# Sequence changes in a minibinder against RimP from Aneurinibacillus migulanus

The starting design was a helical minibinder of 84 residues that could not be placed on its target with any confidence. That target was a ribosome maturation factor RimP C-terminal domain-containing protein from Aneurinibacillus migulanus, possibly represented here by a single domain. All structures and all shifts in binding described below came from computation, and none was measured.

Target sequence: MGFKKAHMNRMSSVFQSHIGKNVKIKTKDRKIHEGYIEKIDNENVYVAVPRTKKAEKKIKTNGNRFRRRHFTSTVVPLTSIGAFWLD

Starting design: SDEELKKAVRKIVRKALKRVSSYDPEEVTKQVIKQVVKEFMKRSDVTESDLVIIFNVIMEEISKYFGKQMLAPDDFEEALEENS

Folding the sequences together gives this model.
């Protein structure tokens, strides 16, 4: 088994066992994705990135509204990952 | 054997970690990977399965050192290219 295949398999296994955990992913183009692992499939890991906003001041109070949290779901191709760190 | 290789890699990684002067996990990881790969690529009998073992043990030891799980396959591939 070649090295590229071996580390892809290990990376996939680690992500699967850490769904819901914090991750920092550095892609090969040096972009950083930091958030929670939502899910993984054969091609991608899906990271929920919380919005980096100050405390929300726009809570809607129209009686039957519930407070919302906003996350941006980011799709990260497994082949694009150069490094990652989990807590 | 695989266990003998693992022991040798652990020893070299731990020695390399004692020599680093940086506190940046990304820089330490790159430096340690580079040093360990350089040591093993001097040998004429390193197989692809050996490389998988070497990579896994390096990442395991660095992860222990920083107390967080991490993988840096790009740094390992770069080190291999520099020593091929």

Each design was made from the incumbent, the best design up to that point, and compared with it. Residues belong to the binder unless labelled as the target's.

## Design 1: L71I

L71I replaced a loop leucine, which had no assignable contacts, with its beta-branched isomer. The design ranked lower than the start. Its position on the target remained uncertain, so contacts could not explain the loss.

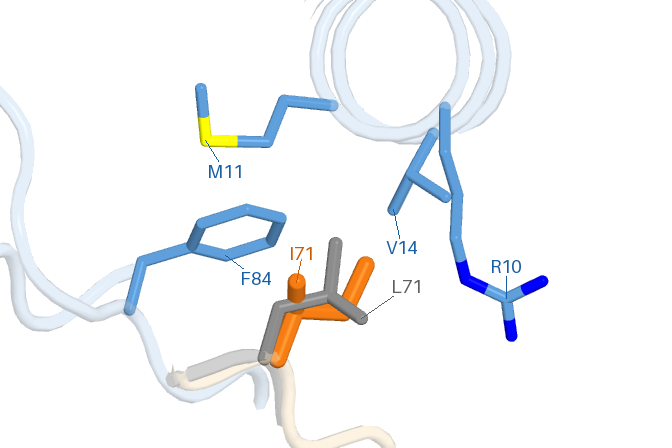
The L71I change with target R10, M11, V14 and F84, showing the old side chain in gray, the new one in orange and target residues in blue. Each close-up shows one of several predicted models, with close polar atoms joined by dashes; the description keeps to bonds found in a majority of the models.

## Design 2: D74W

D74W exchanged an aspartate in helix 4, also without known partners, for a bulky aromatic residue. The change was predicted to destabilize the complex. No reliable binding mode emerged, despite the added hydrophobic surface.

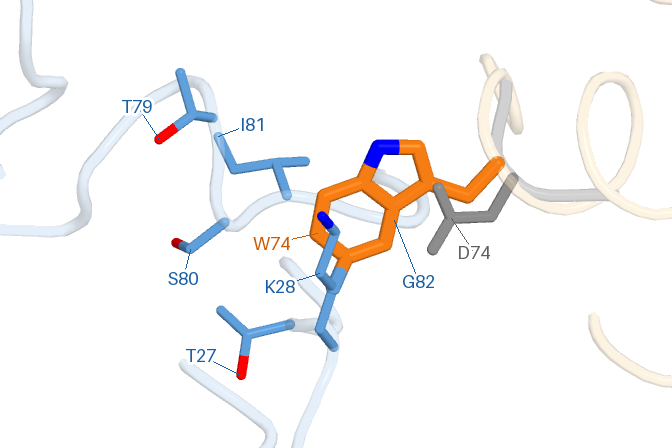
The D74W change with target T27, K28, T79, S80, I81 and G82.

## Design 3: E26K

E26K reversed the charge of a helix 2 glutamate whose contacts were undefined. This design ranked below the incumbent. The lysine could not be located against the target either, leaving the cause open.

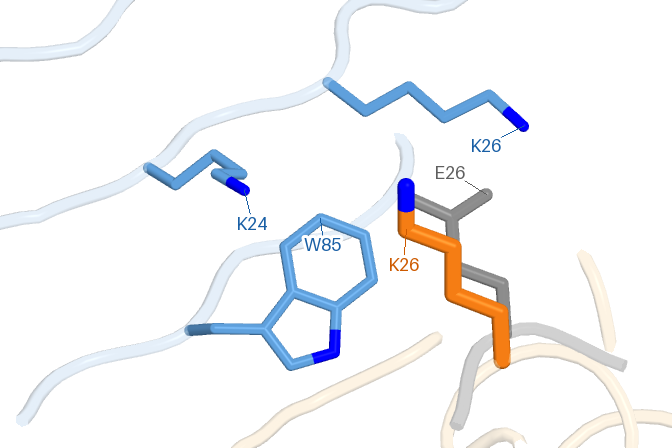
The E26K change alongside target K24, K26 and W85.

## Design 4: E26S

E26S gave the same glutamate position a small, neutral side chain. A lower ranking followed, and the complex stayed unresolved. Since both reversing and removing the charge had been unfavorable, an acid may have been useful here.

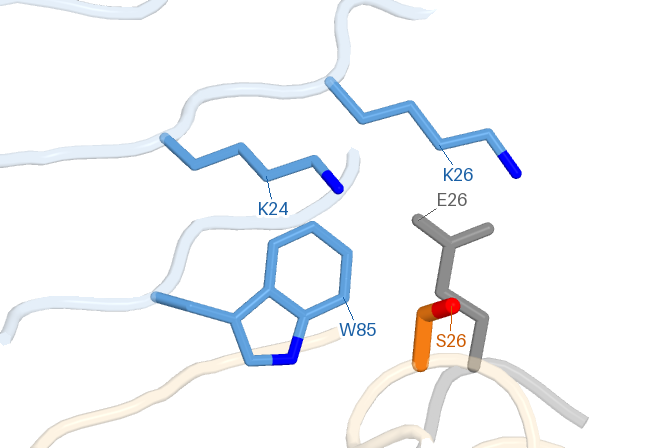
The E26S change alongside target K24, K26 and W85.

## Design 5: D74H+F76Y

D74H+F76Y introduced an imidazole and an aromatic hydroxyl in helix 4, where neither original residue had established contacts. The ranking was essentially unchanged, and the start remained the incumbent. Placement was still unreliable, and small opposing effects could not be excluded.

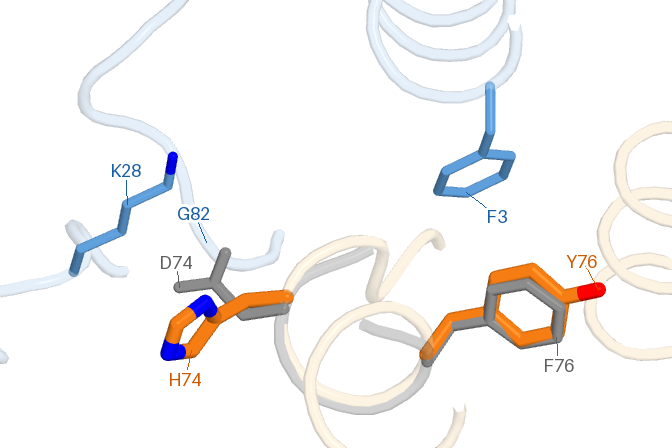
The D74H+F76Y changes with target F3, K28 and G82.

## Design 6: V52F

V52F enlarged a helix 3 valine that had no identified target partner. The predicted effect was destabilizing. Without a dependable model of the complex, the loss could not be traced to any interaction.

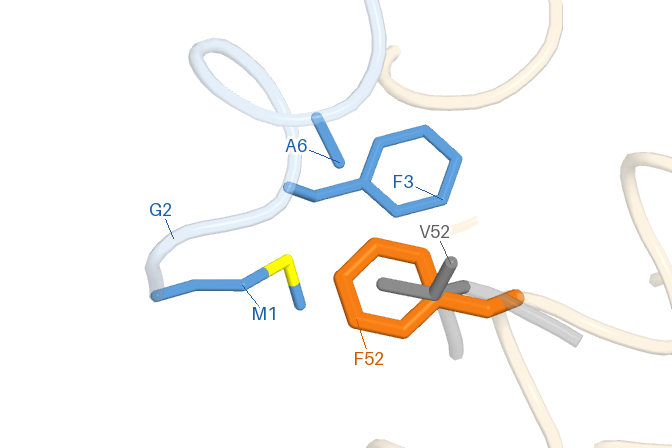
The V52F change with target M1, G2, F3 and A6.

## Design 7: P73K

P73K substituted a long, positively charged residue for a proline at the start of helix 4, whose contacts were unknown. The design ranked lower and again lacked a settled orientation. Adding positive charge against a lysine-rich target may have contributed.

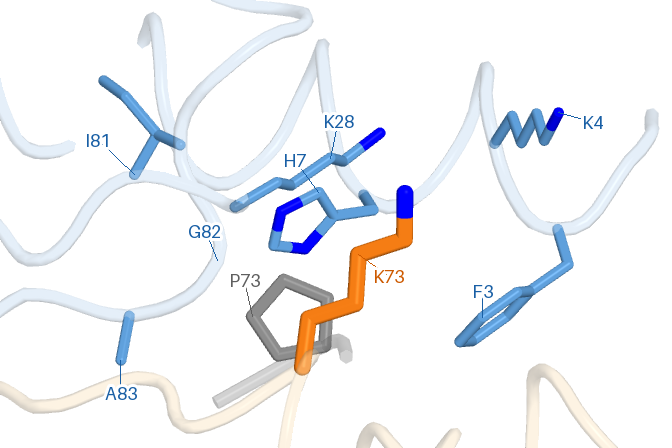
The P73K change with target F3, K4, H7, K28, I81, G82 and A83.

## Design 8: A72R+E77I

A72R+E77I added an arginine to the loop before helix 4 and removed an acid from the helix itself. Neither old residue had a defined partner. Together the changes were predicted to destabilize the complex. The binder still could not be positioned, and the two effects could not be separated.

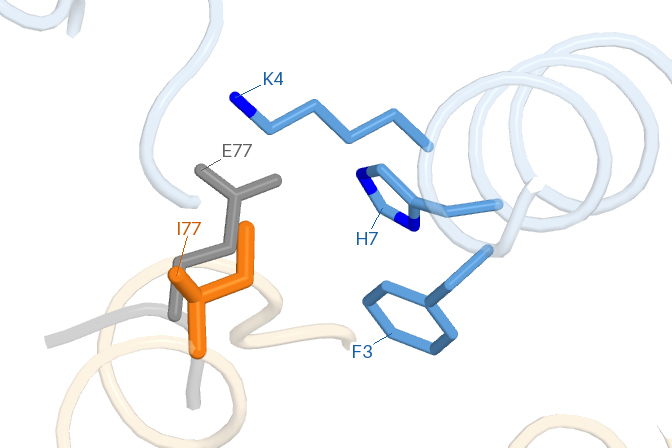
The E77I change with target F3, K4 and H7.

## Design 9: D74G

D74G removed the side chain of the helix 4 aspartate, for which no contacts had been resolved. The design ranked far higher and became the incumbent.

The binder now took up a defined position, with the backbone of G74 hydrogen bonded to the backbone of target I81 and G82. Nearby, residues 69 and 71 made backbone hydrogen bonds to target L86 and F84, following the target's C-terminal strand. Glycine probably allowed the main chains to approach closely, through its small size or its wider range of backbone angles. Neither tryptophan nor histidine had offered that freedom.

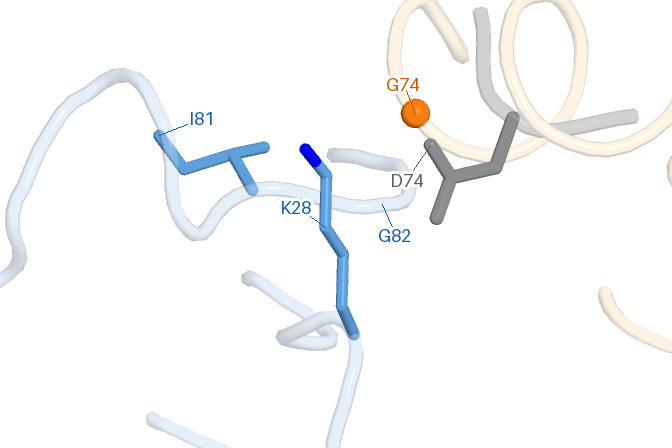
The D74G change with target K28, I81 and G82.

## Design 10: L71S

L71S shortened the loop leucine, which now lay against target R10, M11 and F84 and shared a backbone hydrogen bond with F84. Relative to design 9, it was predicted to destabilize the complex.

S71 kept both kinds of contact with target F84 but no longer reached R10 or M11. L51 and L80 also lost touch with target F3, while E77 shifted from target H7 to F3. In this background, serine apparently gave up packing without gaining a polar interaction in return.

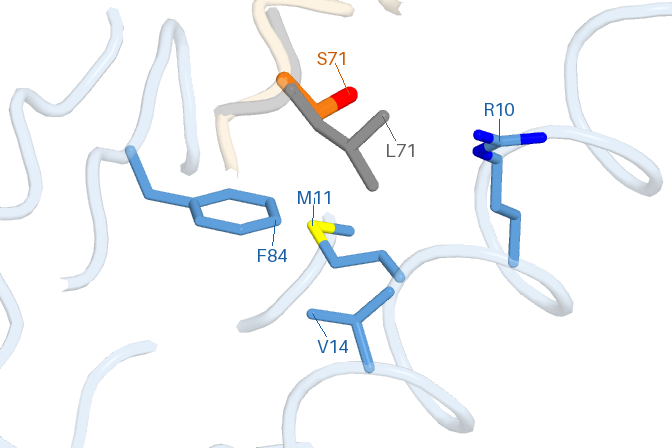
The L71S change with target R10, M11, V14 and F84.

## Design 11: E60D+Q69P+P73G

E60D+Q69P+P73G altered helix 3, the loop and helix 4. E60 had no persistent partner, and P73 rested against target H7 and M11. Q69 hydrogen bonded to target H18 and met target L86 through both packing and a backbone hydrogen bond. The combination ranked higher, and all three changes were carried forward.

D60 formed a salt bridge with target R10. P69 lay against target H18 and L86 and retained the backbone bond. The backbone of G73 hydrogen bonded to target H7 and to the backbone of target G82. Elsewhere, the N56 backbone gained a bond to target R10, while E26 lost its packing against target K26. Charge pairing, a stiffer loop and closer backbone contact could each have helped, but no change was tested alone.

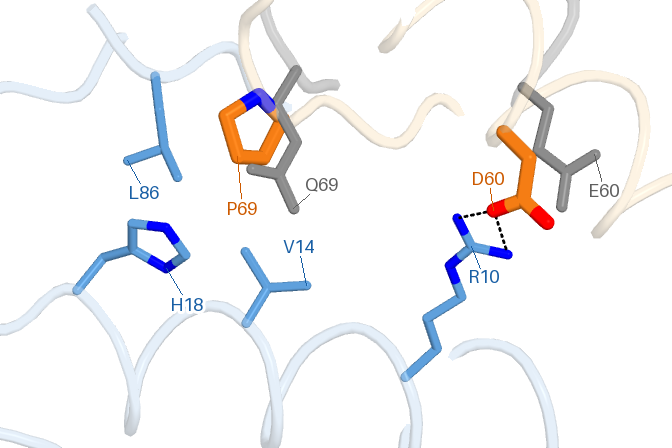
The Q69P and E60D changes with target R10, V14, H18 and L86.

## Design 12: P25K+K68S

P25K+K68S replaced a helix 2 proline that only grazed target W85 and a loop lysine that lay against target L86 and D87. The pair was predicted to stabilize the complex and gave the next incumbent.

K25 now rested on target W85, and T29 gained both packing and a hydrogen bond with that tryptophan. S68 stayed against target L86 and hydrogen bonded to its backbone. F55 lost contact with target F3. Better enclosure of the indole and an added bond to the strand were plausible reasons for the gain, although their shares were unknown.

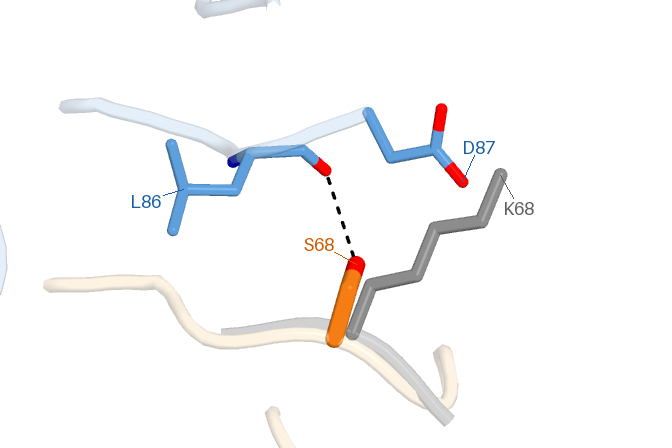
The K68S change with target L86 and D87.

## Design 13: L71S

L71S was applied to the updated binder, in which L71 contacted target H7, R10, M11 and F84 and retained its backbone bond to F84. This time the design ranked higher, and it replaced the incumbent.

S71 hydrogen bonded to target H7, touched target R10 and F84, and preserved the backbone bond. F55 regained target F3, M59 met target R10, and E78 formed a salt bridge with target R30, although V52 lost contact with target F3. The bond to target H7, absent in design 10, may explain the opposite outcome. Removing P73 from beside that histidine could have made room for it, but other changes had also intervened.

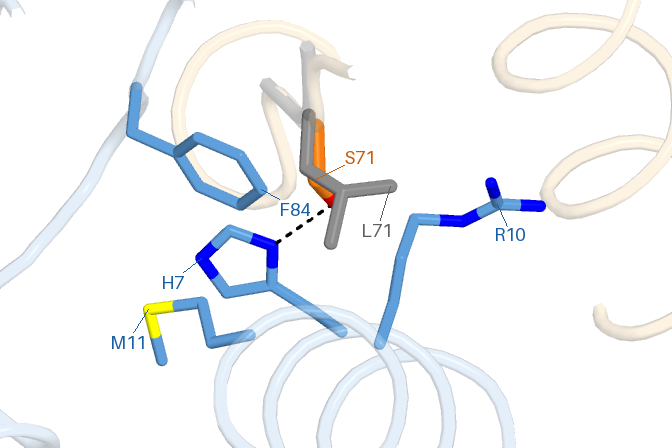
The L71S change with target H7, R10, M11 and F84.

## Design 14: S71L+L80W

S71L+L80W restored leucine in place of the serine bonded to target H7 and enlarged a helix 4 leucine that touched target F3. The result ranked lower than design 13.

L71 recovered its earlier packing but could not supply the side-chain hydrogen bond, and W80 found no lasting partner. M59 left target R10, and K30 came near the like-charged target K26. Undoing L71S might have been enough to cause the decline, so the cost of the tryptophan remained uncertain.

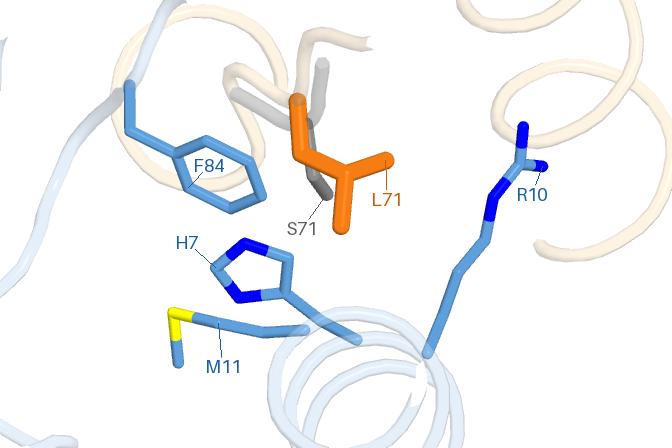
The S71L change with target H7, R10, M11 and F84.

## Design 15: T29K+V52W+A72Y

T29K+V52W+A72Y enlarged three residues. T29 in helix 2 had touched and hydrogen bonded to target W85, and V52 in helix 3 had sat against target G2. A72 in the loop had made only glancing contact with target H7, G82 and A83. The changes were predicted to destabilize the complex strongly.

The binder could no longer be placed reliably. Crowding at a close interface or loss of the threonine's hydrogen bond could have been responsible, and no single change could be blamed.

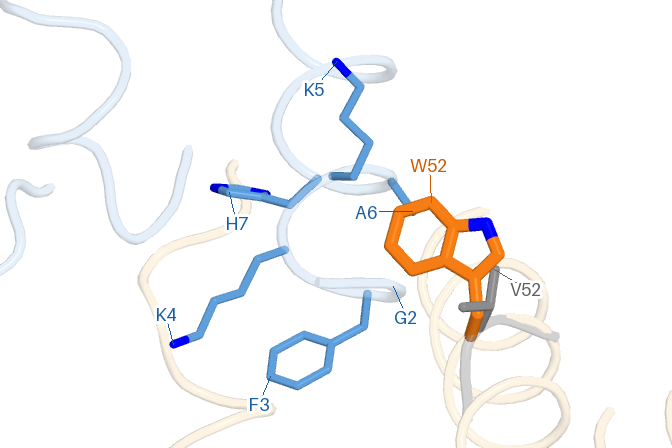
The V52W change, with the variant overlaid on the earlier design's pose, beside target G2, F3, K4, K5, A6 and H7.

## Design 16: E26D

E26D shortened the helix 2 glutamate, which formed salt bridges with target K24 and K26 and lay against target K26 and W85. The ranking stayed about level, and design 13 was retained.

D26 lost the bridge to target K24 but kept the other interactions, while N56 gained a hydrogen bond to target R10. Together with the losses for lysine and serine in the starting background, this suggested that negative charge mattered more than length.

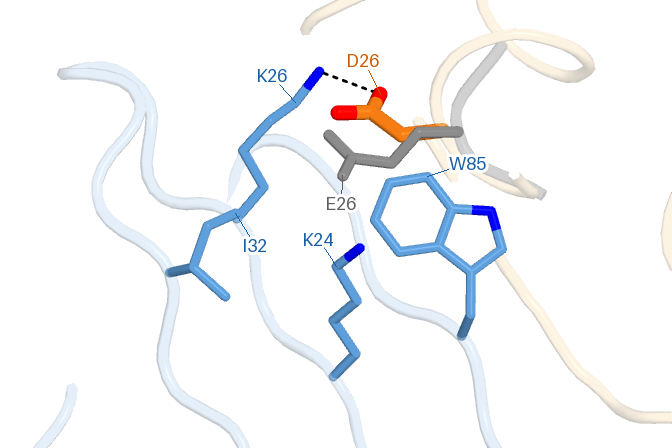
The E26D change with target K24, K26, I32 and W85.

## Design 17: A72R

A72R, now made alone, replaced the loop alanine that lightly brushed target H7, G82 and A83. The design ranked far lower.

R72 contacted target A83, but helix 2 lost interactions. K25 no longer bonded to the backbone of target L86, E26 separated from target K24 and W85, and K30 approached target K26, an unfavorable pairing of positive charges. The large side chain probably disturbed the seating of helix 2. Designs 8 and 15, which also enlarged this position, were consistent with a need for a small residue.

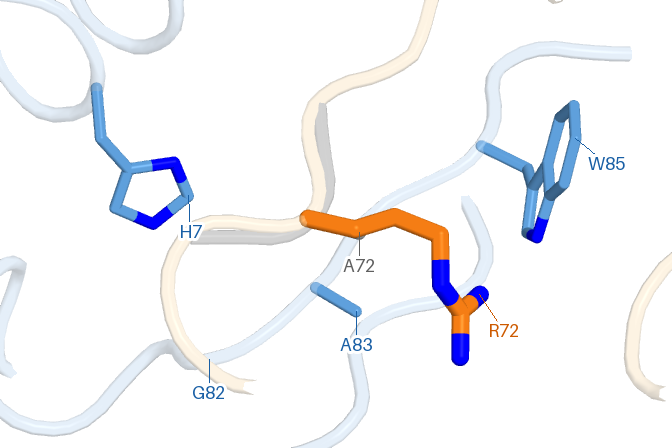
The A72R change with target H7, G82, A83 and W85.

## Design 18: F55L+S68H+L80F

F55L+S68H+L80F changed three interface residues. F55 in helix 3 covered target F3, A6 and H7, S68 touched target L86 and bonded to its backbone, and L80 met target F3. A large destabilization of the complex was predicted.

L55 kept target F3 and H7 but lost A6, and F80 had no consistent contact. H68 touched target L86 and D87, and its hydrogen bond moved to the D87 backbone. Poorer packing against the target's N-terminal helix may have contributed, though the individual effects were not isolated.

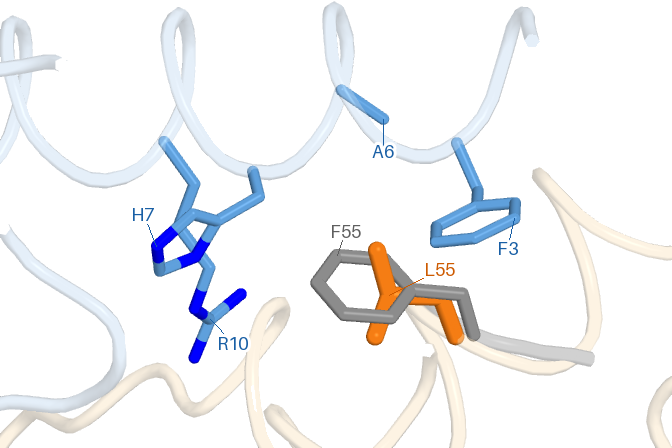
The F55L change with target F3, A6, H7 and R10.

## The final design

Design 13 was the best overall. It carried P25K+E60D+K68S+Q69P+L71S+P73G+D74G, ranked far higher than the start and had a confidently predicted interface.

Final sequence: SDEELKKAVRKIVRKALKRVSSYDKEEVTKQVIKQVVKEFMKRSDVTESDLVIIFNVIMDEISKYFGSPMSAGGDFEEALEENS

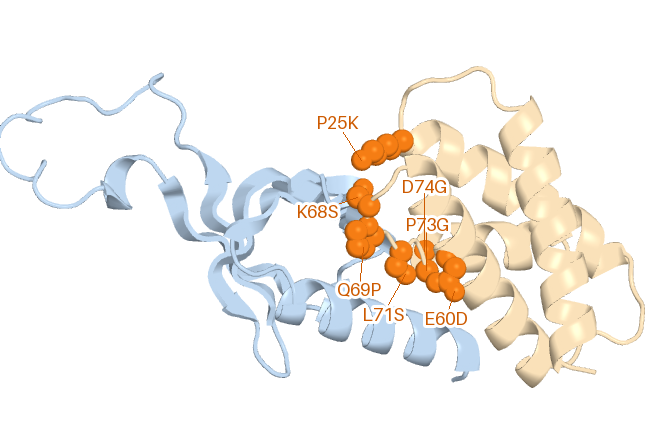
The whole final complex, with the target in pale blue, the binder in pale orange and side chains that differ from the start as orange spheres.

## What the predictions favored against this target

The predictions favored a binder whose backbone ran closely along the target's C-terminal strand. P69 and S71 made backbone bonds to target L86 and F84, and G73 and G74 to target G82. Glycine at 74 gave the largest gain from a single change. Small residues also suited positions 68, 72 and 73, with serine at 68 supplying a hydrogen bond. Serine at 71 was preferred only in the background where it could bond to target H7.

Two aromatic target residues anchored the side-chain packing. Target W85 was surrounded by K25, E26, T29, F66 and M70, while target F3 was met by F55, F76, E77 and L80. The modelled interface also favored acids opposite the target's basic residues: glutamate or aspartate at 26 for target K26, D75 for that same lysine, D60 for target R10, E77 for target K4 and E78 for target R30. Most of these pairs were not tested individually.

The predictions argued against bulk at positions 72 and 74 and against removing the acid at 26. Aromatic replacements at 52 and 80 appeared only in lower-ranking designs, mostly alongside other changes. Overall, close backbone contact and complementary charge were favored over larger side chains.